# Designing a minibinder against a cysteine proteinase inhibitor

The target is a cysteine proteinase inhibitor from flowering plants (Mesangiospermae).

Target sequence: MATLGGARDSGCANSAEVEDLARFAVQEHNKKQNALLEFVRVVKAKEQVVTGTMHHLTLEAIDAGKKKLYEAKVWVKPWLNFKELQDFTHASDSPSVTPADLGANKGH

Starting binder sequence: SNYLFEEGGITEAEVKEMAREMARLARRRGMKPSIRMRIAMVLDRIHKRRPSLSEEDLQEFLRRHERRLRRIVAEGFREVEEELAAAQ

The two are predicted to dock like this:
């Protein structure tokens, strides 16, 4: 089902824009929930055409000294200067460790 | 005949005019939207014109008529770009 309107990987061509949206998501989450997450990196990003663009982000952030994975949805309409955090949830990936995690980037 | 344009009450001419409006907006804002962004802009205008349509309804419209919508939106943007270039 390769529909042109479905969600698709954002790719690295828009990495700076994707990172900016992930930082926005963490900032909005912190503000709304009185949290102190520190953005680390984008792990995965997909975008979907809607009435705007829905960005589906998997990102890593530090919560109280521990790296965790989060899923965020950010709705964007650049022609209106509109961005809105639609969803932000903790993924249950910490503290699972894989051989890649042990060998590449010690995320603490 | 045309499911989107019959049941939604939205004609191809209306969609093309929405695309032309979005092309003029993009020009005023110094934007060069991709085809995906152009379609998102037009879907947003359709929704504002028909607020009873849900996001799911608009996603189905896109899936059913994607090639037609791409053509109409591209034509609307091209016409405005040509008009603005000729006015230079």
């Amino acid at each position: 089902m390769a529909t042109l309107g479905g969600a698709r990987d954002s790719g690295c061509a828009n990495s700076a824009e994707v990172e900016d949206l992930a930082r926005f998501a963490v900032q909005e989450h912190n503000k709304k929930q009185n949290a102190l997450l520190e953005f680390v990196r984008v792990v995965k990003a997909k975008e979907q055409v809607v009435t705007g663009t829905m960005h589906h982000l998997t990102l890593e952030a530090i919560d109280a000294g521990k790296k965790k994975l989060y899923e965020a949805k950010v709705w964007v309409k650049p022609w209106l200067n509109f961005k809105e955090l639609q969803d932000f949830t903790h993924a249950s990936d910490s503290p699972s460790v894989t051989p890649a995690d042990l060998g590449a980037n010690k995320g603490h | 005949s045309n499911y989107l344009f019959e049941e939604g009450g939205i004609t191809e001419a209306e969609v093309k005019e929405m695309a032309r409006e979005m092309a003029r907006l993009a020009r005023r804002r110094g934007m060069k939207p991709s085809i995906r962004m152009r379609i998102a802009m037009v879907l947003d205008r359709i929704h504002k014109r028909r607020p009873s349509l849900s996001e799911e309804d608009l996603q189905e419209f896109l899936r059913r008529h994607e090639r037609r919508l791409r053509r109409i939106v591209a034509e609307g943007f091209r016409e405005v770009e040509e008009e603005l270039a000729a006015a230079q």

All structures and binding changes here come from a model's predictions of each interface, not from measurements.

## The surface between target V49 and W79

What happens if the binder takes A to L at position 40 and L to A at position 62? The pair is predicted to be severely damaging. A40, in helix 3, fits against target G52 and W79, while L62, in helix 4, covers target V49. The variant cannot be placed reliably, perhaps because one site becomes crowded as the other is hollowed out.

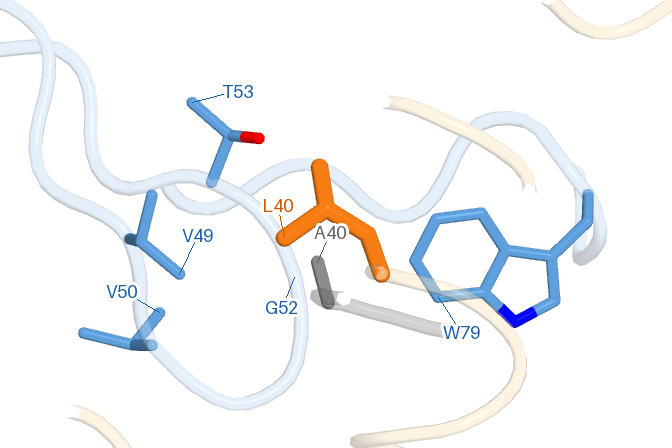
A to L at position 40, with the old side chain gray, the new one orange and target residues, including G52 and W79, blue. Dashes in these pictures mark polar contacts in a single prediction; only those that persist from model to model count as bonds in the text.

How does a charge reversal in helix 4, E to R at position 55, fare? It is predicted to be advantageous, and this variant becomes the working design, the base for further substitutions. A hydrogen bond to target T51 gives way to contact with target V50, which binder Q59 now also touches. Arginine's long stem may suit this nonpolar spot.

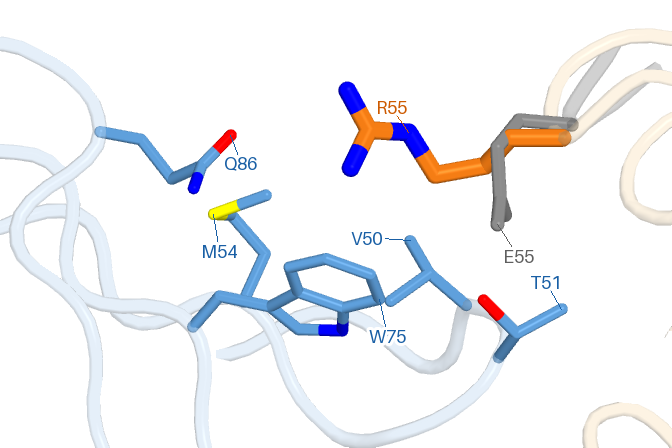
E to R at position 55, with target V50, T51 and Q86.

What about L to F at position 25 with M to A at position 41? The prediction is strongly damaging, with no dependable binding arrangement. Both original side chains lie against target W79, from helices 2 and 3. Enlarging one while trimming the other may spoil the fit around that ring.

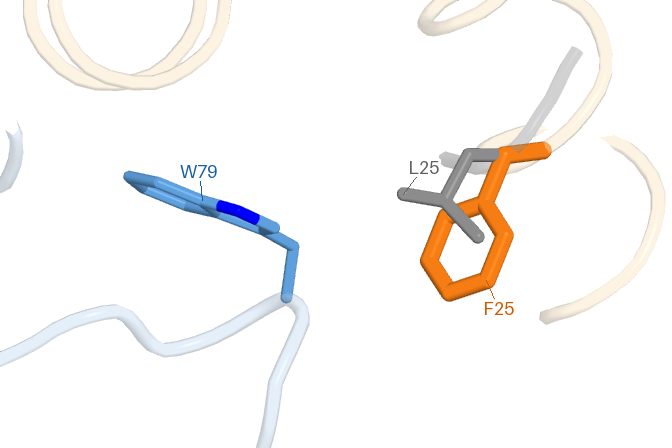
L to F at position 25, with target W79.

What follows from S to G at position 52 and L to I at position 58? Together they are predicted to be advantageous, and both join the working design. Binder position 52, in a loop, has no lasting target contact either way, and position 58 stays against target T51. Binder R55 gains a hydrogen bond to target Q86, possibly through a small adjustment of helix 4.

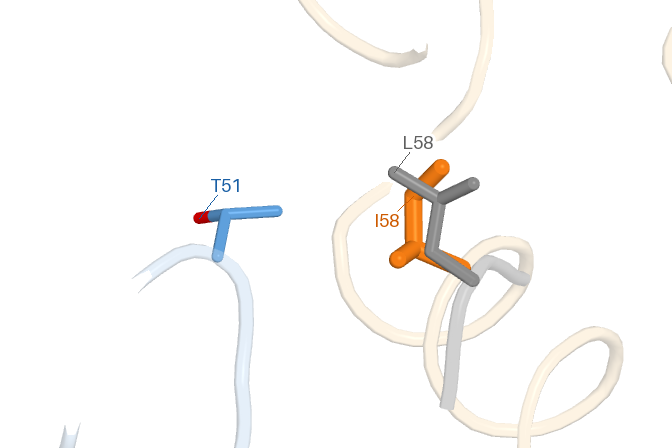
L to I at position 58, with target T51.

How does helix 3 respond to L to E at position 43 and D to N at position 44? This is predicted to be highly damaging, and the binder's placement becomes uncertain. L43 rests on target T51, while D44 touches target T51 and W79 and forms a salt bridge with target K77. Adding charge at a packed site, removing it from a salt bridge, or both could be responsible.

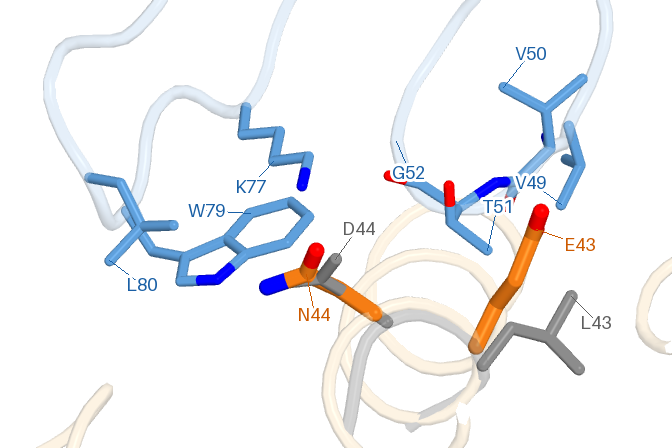
L to E at position 43 and D to N at position 44, overlaid on the earlier design's pose, with target T51, K77 and W79.

## The target's N-terminal segment and neighbouring loops

What comes of L to K at position 25 with Q to W at position 59? The predicted effect is very damaging. Lysine only grazes target W79 and L80, though binder R29 now leans on W79. At position 59, a hydrogen bond to the target's V49 backbone and contact with V50 are exchanged for similar interactions with target G5, which may be a poor trade.

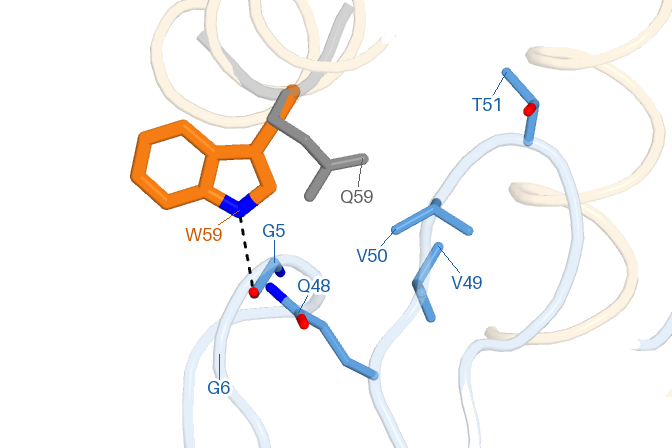
Q to W at position 59, with target G5, V49 and V50.

And E to V at position 66, alone? That is predicted to be damaging. The glutamate touches target T3 and L4 and hydrogen bonds to the L4 backbone. Valine still meets L4, but its side chain cannot make that bond. Binder R70 also loses L4, and binder Q59 its bond to target V49, suggesting that E66 helps position helix 4.

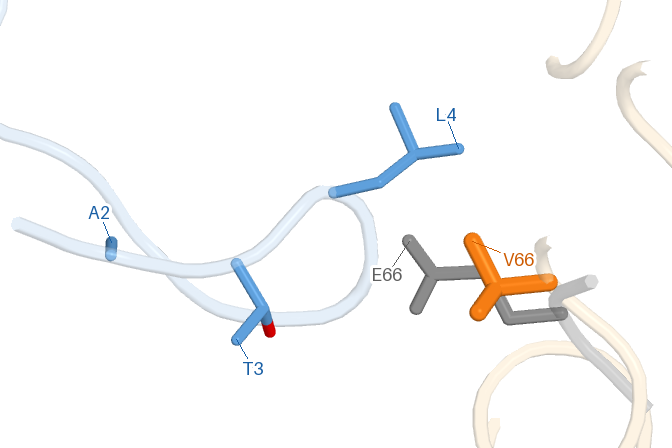
E to V at position 66, with target T3 and L4.

How do two aromatics do, M to F at position 31 and R to Y at position 36? They are damaging in the prediction. The binder's loop methionine contacts target P78 and W79, whereas phenylalanine merely brushes W79. Tyrosine keeps the contacts with target L4, R8 and V49 and removes a positive charge near R8, but forfeits the salt bridge to target E47. Either site could explain the decline.

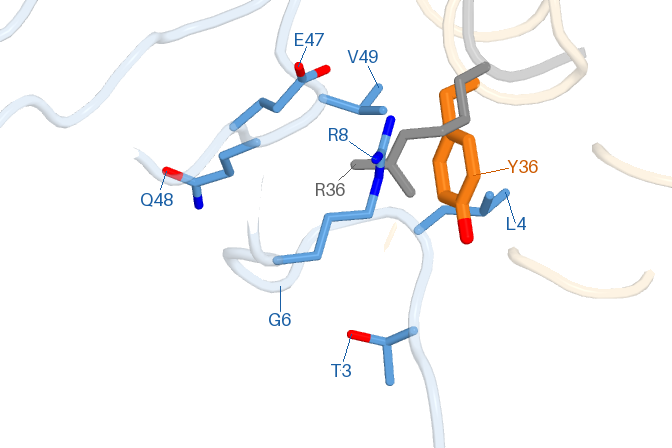
R to Y at position 36, with target L4, R8, E47 and V49.

What if L to E at position 25 accompanies L to F at position 62? The model predicts a strongly damaging result. Glutamate loses touch with target W79, although binder R29 settles against it. Phenylalanine retains target V49 but gives up L4 and G5, while binder I39 and Q59 lose contact with target L4 and V50 respectively. A larger hydrophobic residue need not cover more surface.

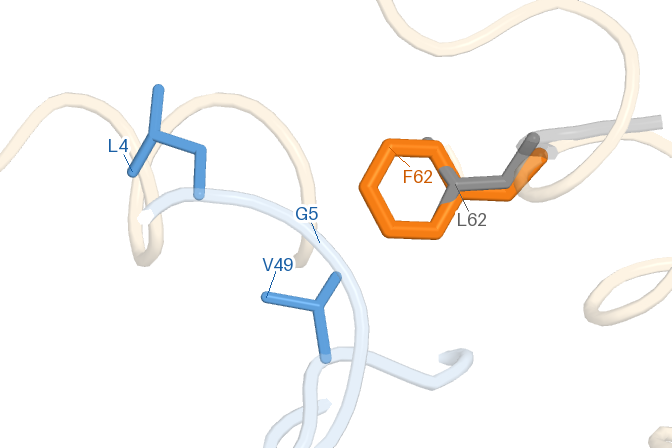
L to F at position 62, with target L4, G5 and V49.

What do A to Y at position 40 and R to W at position 70 bring? They are predicted to be severely damaging, and no trustworthy complex emerges. Tyrosine probably overfills alanine's space beside target G52 and W79, though replacing R70, which lies against target L4, may also matter.

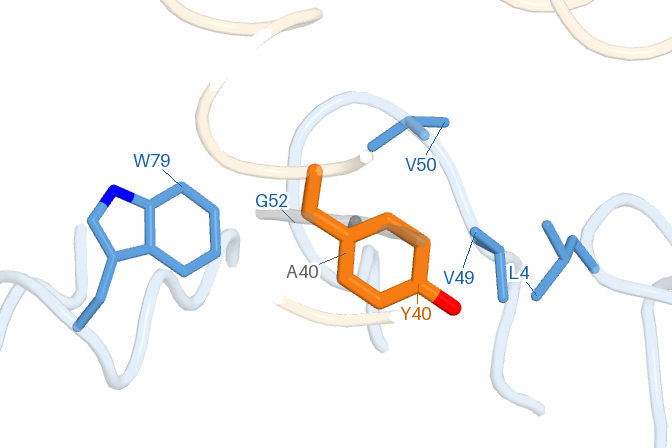
A to Y at position 40, with target G52 and W79.

## Around target K77 and W79

How about M to I at position 41 and K to I at position 48? This combination is predicted to be highly damaging, despite removing a positive charge near target K77. I41 still touches target W79, but binder L25 loses that ring and binder M31 loses target P78. The branched isoleucine may disturb its neighbours.

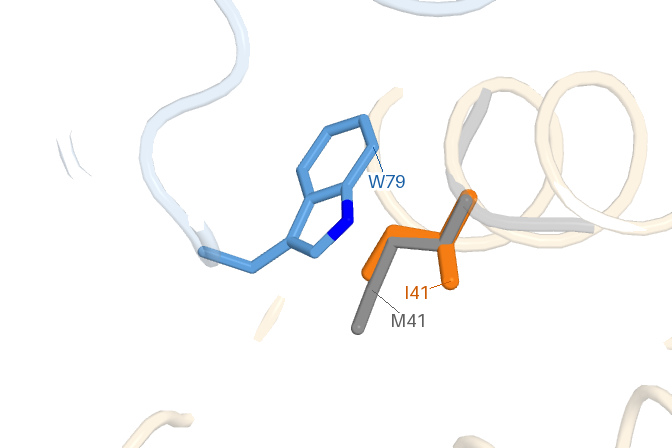
M to I at position 41, with target W79.

Where do L to N at position 25 and E to P at position 66 lead? The predicted outcome is damaging. Asparagine does not hold target W79, and proline, which tends to strain helices, touches target L4 without the hydrogen bond. Binder L43 gains target V50, but binder M31 and R55 lose target P78 and Q86 respectively. The contacts do not explain why this costs less than the earlier variants involving position 25.

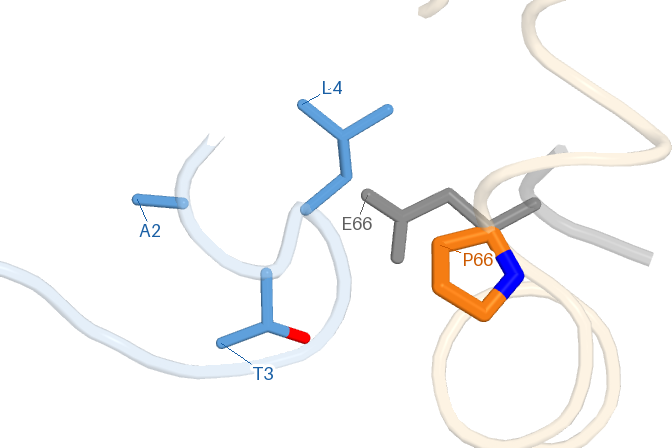
E to P at position 66, with target T3 and L4.

What is the effect of D to Q at position 44 with E to R at position 66? It is predicted to be very damaging, leaving the binding mode unresolved. Glutamine cannot form a salt bridge with target K77, and arginine cannot accept a hydrogen bond from the target's L4 backbone, so two polar anchors probably go at once.

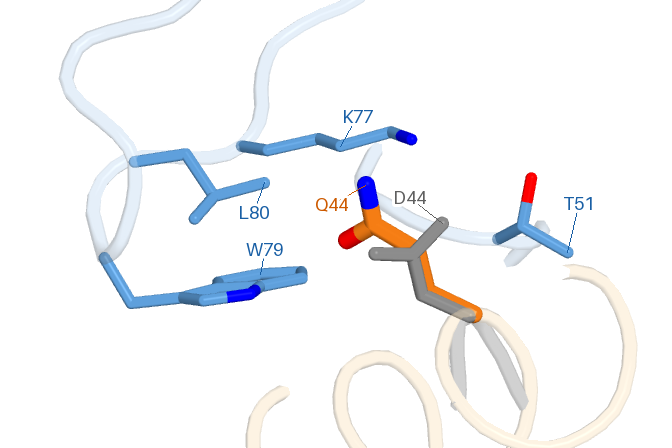
D to Q at position 44, overlaid on the earlier design's pose, with target T51, K77 and W79.

What about R to E at position 29 and A to E at position 40? The prediction is severely damaging, with no reliable docking. R29 donates a hydrogen bond to the target's W79 backbone, which a charged glutamate side chain cannot do. At position 40, bulk and charge would both enter the apparently tight space by target G52.

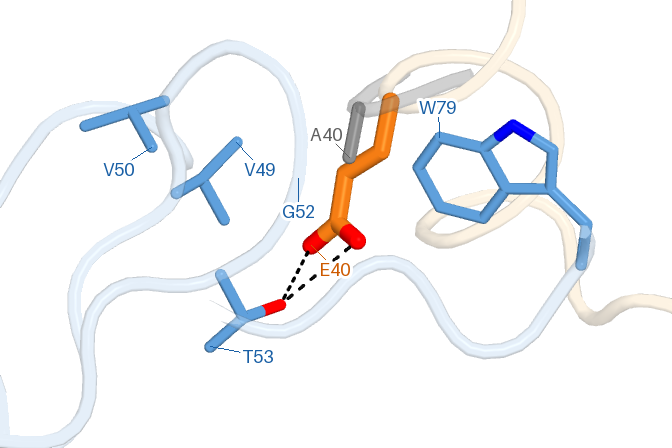
A to E at position 40, with target G52 and W79.

## Beside target T51 and L4

How does the binder take H to K at position 47 with R to L at position 70? The pair is predicted to be advantageous and enters the working design. Lysine rests against target T51, which histidine hardly reaches. Leucine keeps the contact with target L4, plausibly as a better nonpolar match. Neither substitution can be credited alone.

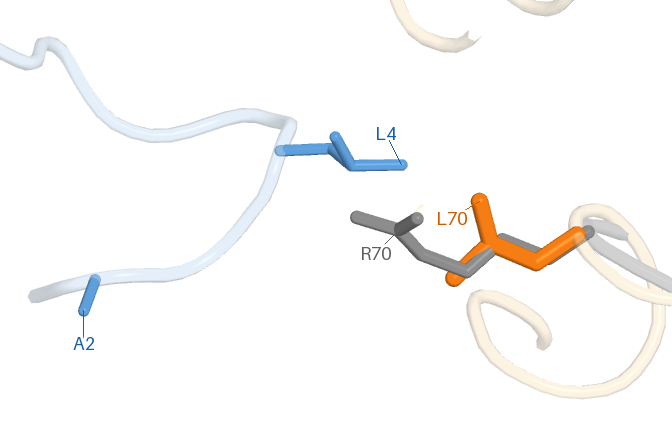
R to L at position 70, with target A2 and L4.

What does L to S at position 43 do by itself? It is predicted to be strongly damaging. Serine trades packing against target T51 for a hydrogen bond to the target's V50 backbone, and binder A40 gains a backbone hydrogen bond with target G52. However, binder R36 loses target L4 and its bond to the E47 backbone, and binder Q59 its bond to target V49. Leucine's bulk may keep the helices seated.

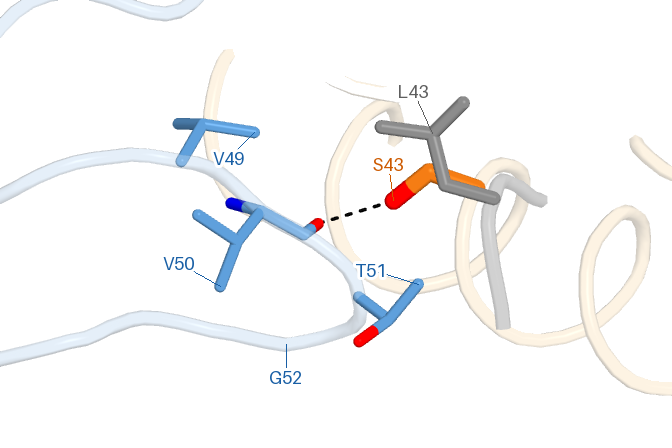
L to S at position 43, with target V50, T51 and G52.

## The interface as a whole

The best design carries H to K at position 47, S to G at position 52, E to R at position 55, L to I at position 58 and R to L at position 70. Relative to the start, this set is predicted to be highly advantageous.

Final sequence: SNYLFEEGGITEAEVKEMAREMARLARRRGMKPSIRMRIAMVLDRIKKRRPGLSREDIQEFLRRHERRLLRIVAEGFREVEEELAAAQ

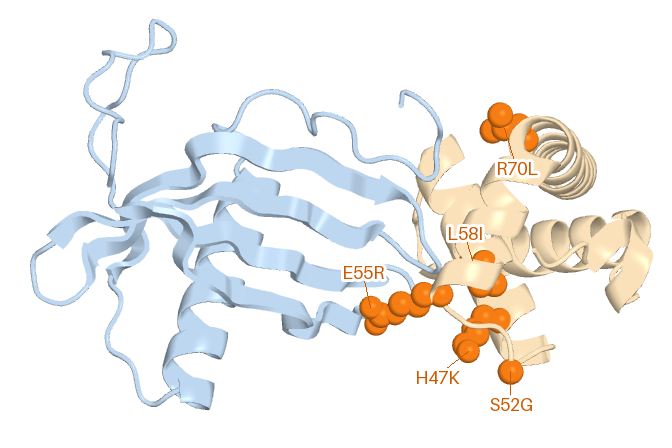
The final complex, with the target pale blue, the binder pale orange and side chains that differ from the start as orange spheres.

The predictions favor a nonpolar cradle for target W79, built from binder L25, M31, M37 and M41 around a small A40. They also favor aliphatic side chains at binder positions 43 and 58 against target T51, at 39 and 62 against target L4 and V49, and at 70 against L4, with long basic residues at 47 and 55.

The preferred polar anchors are salt bridges from binder R36 and D44 to target E47 and K77, and hydrogen bonds from binder R29, Q59 and E66 to the target's backbone. Although much of the evidence comes from paired substitutions, the predictions argue against enlarging position 40, making 25 or 43 polar, removing those anchors, or introducing aromatic rings at the contact sites tested.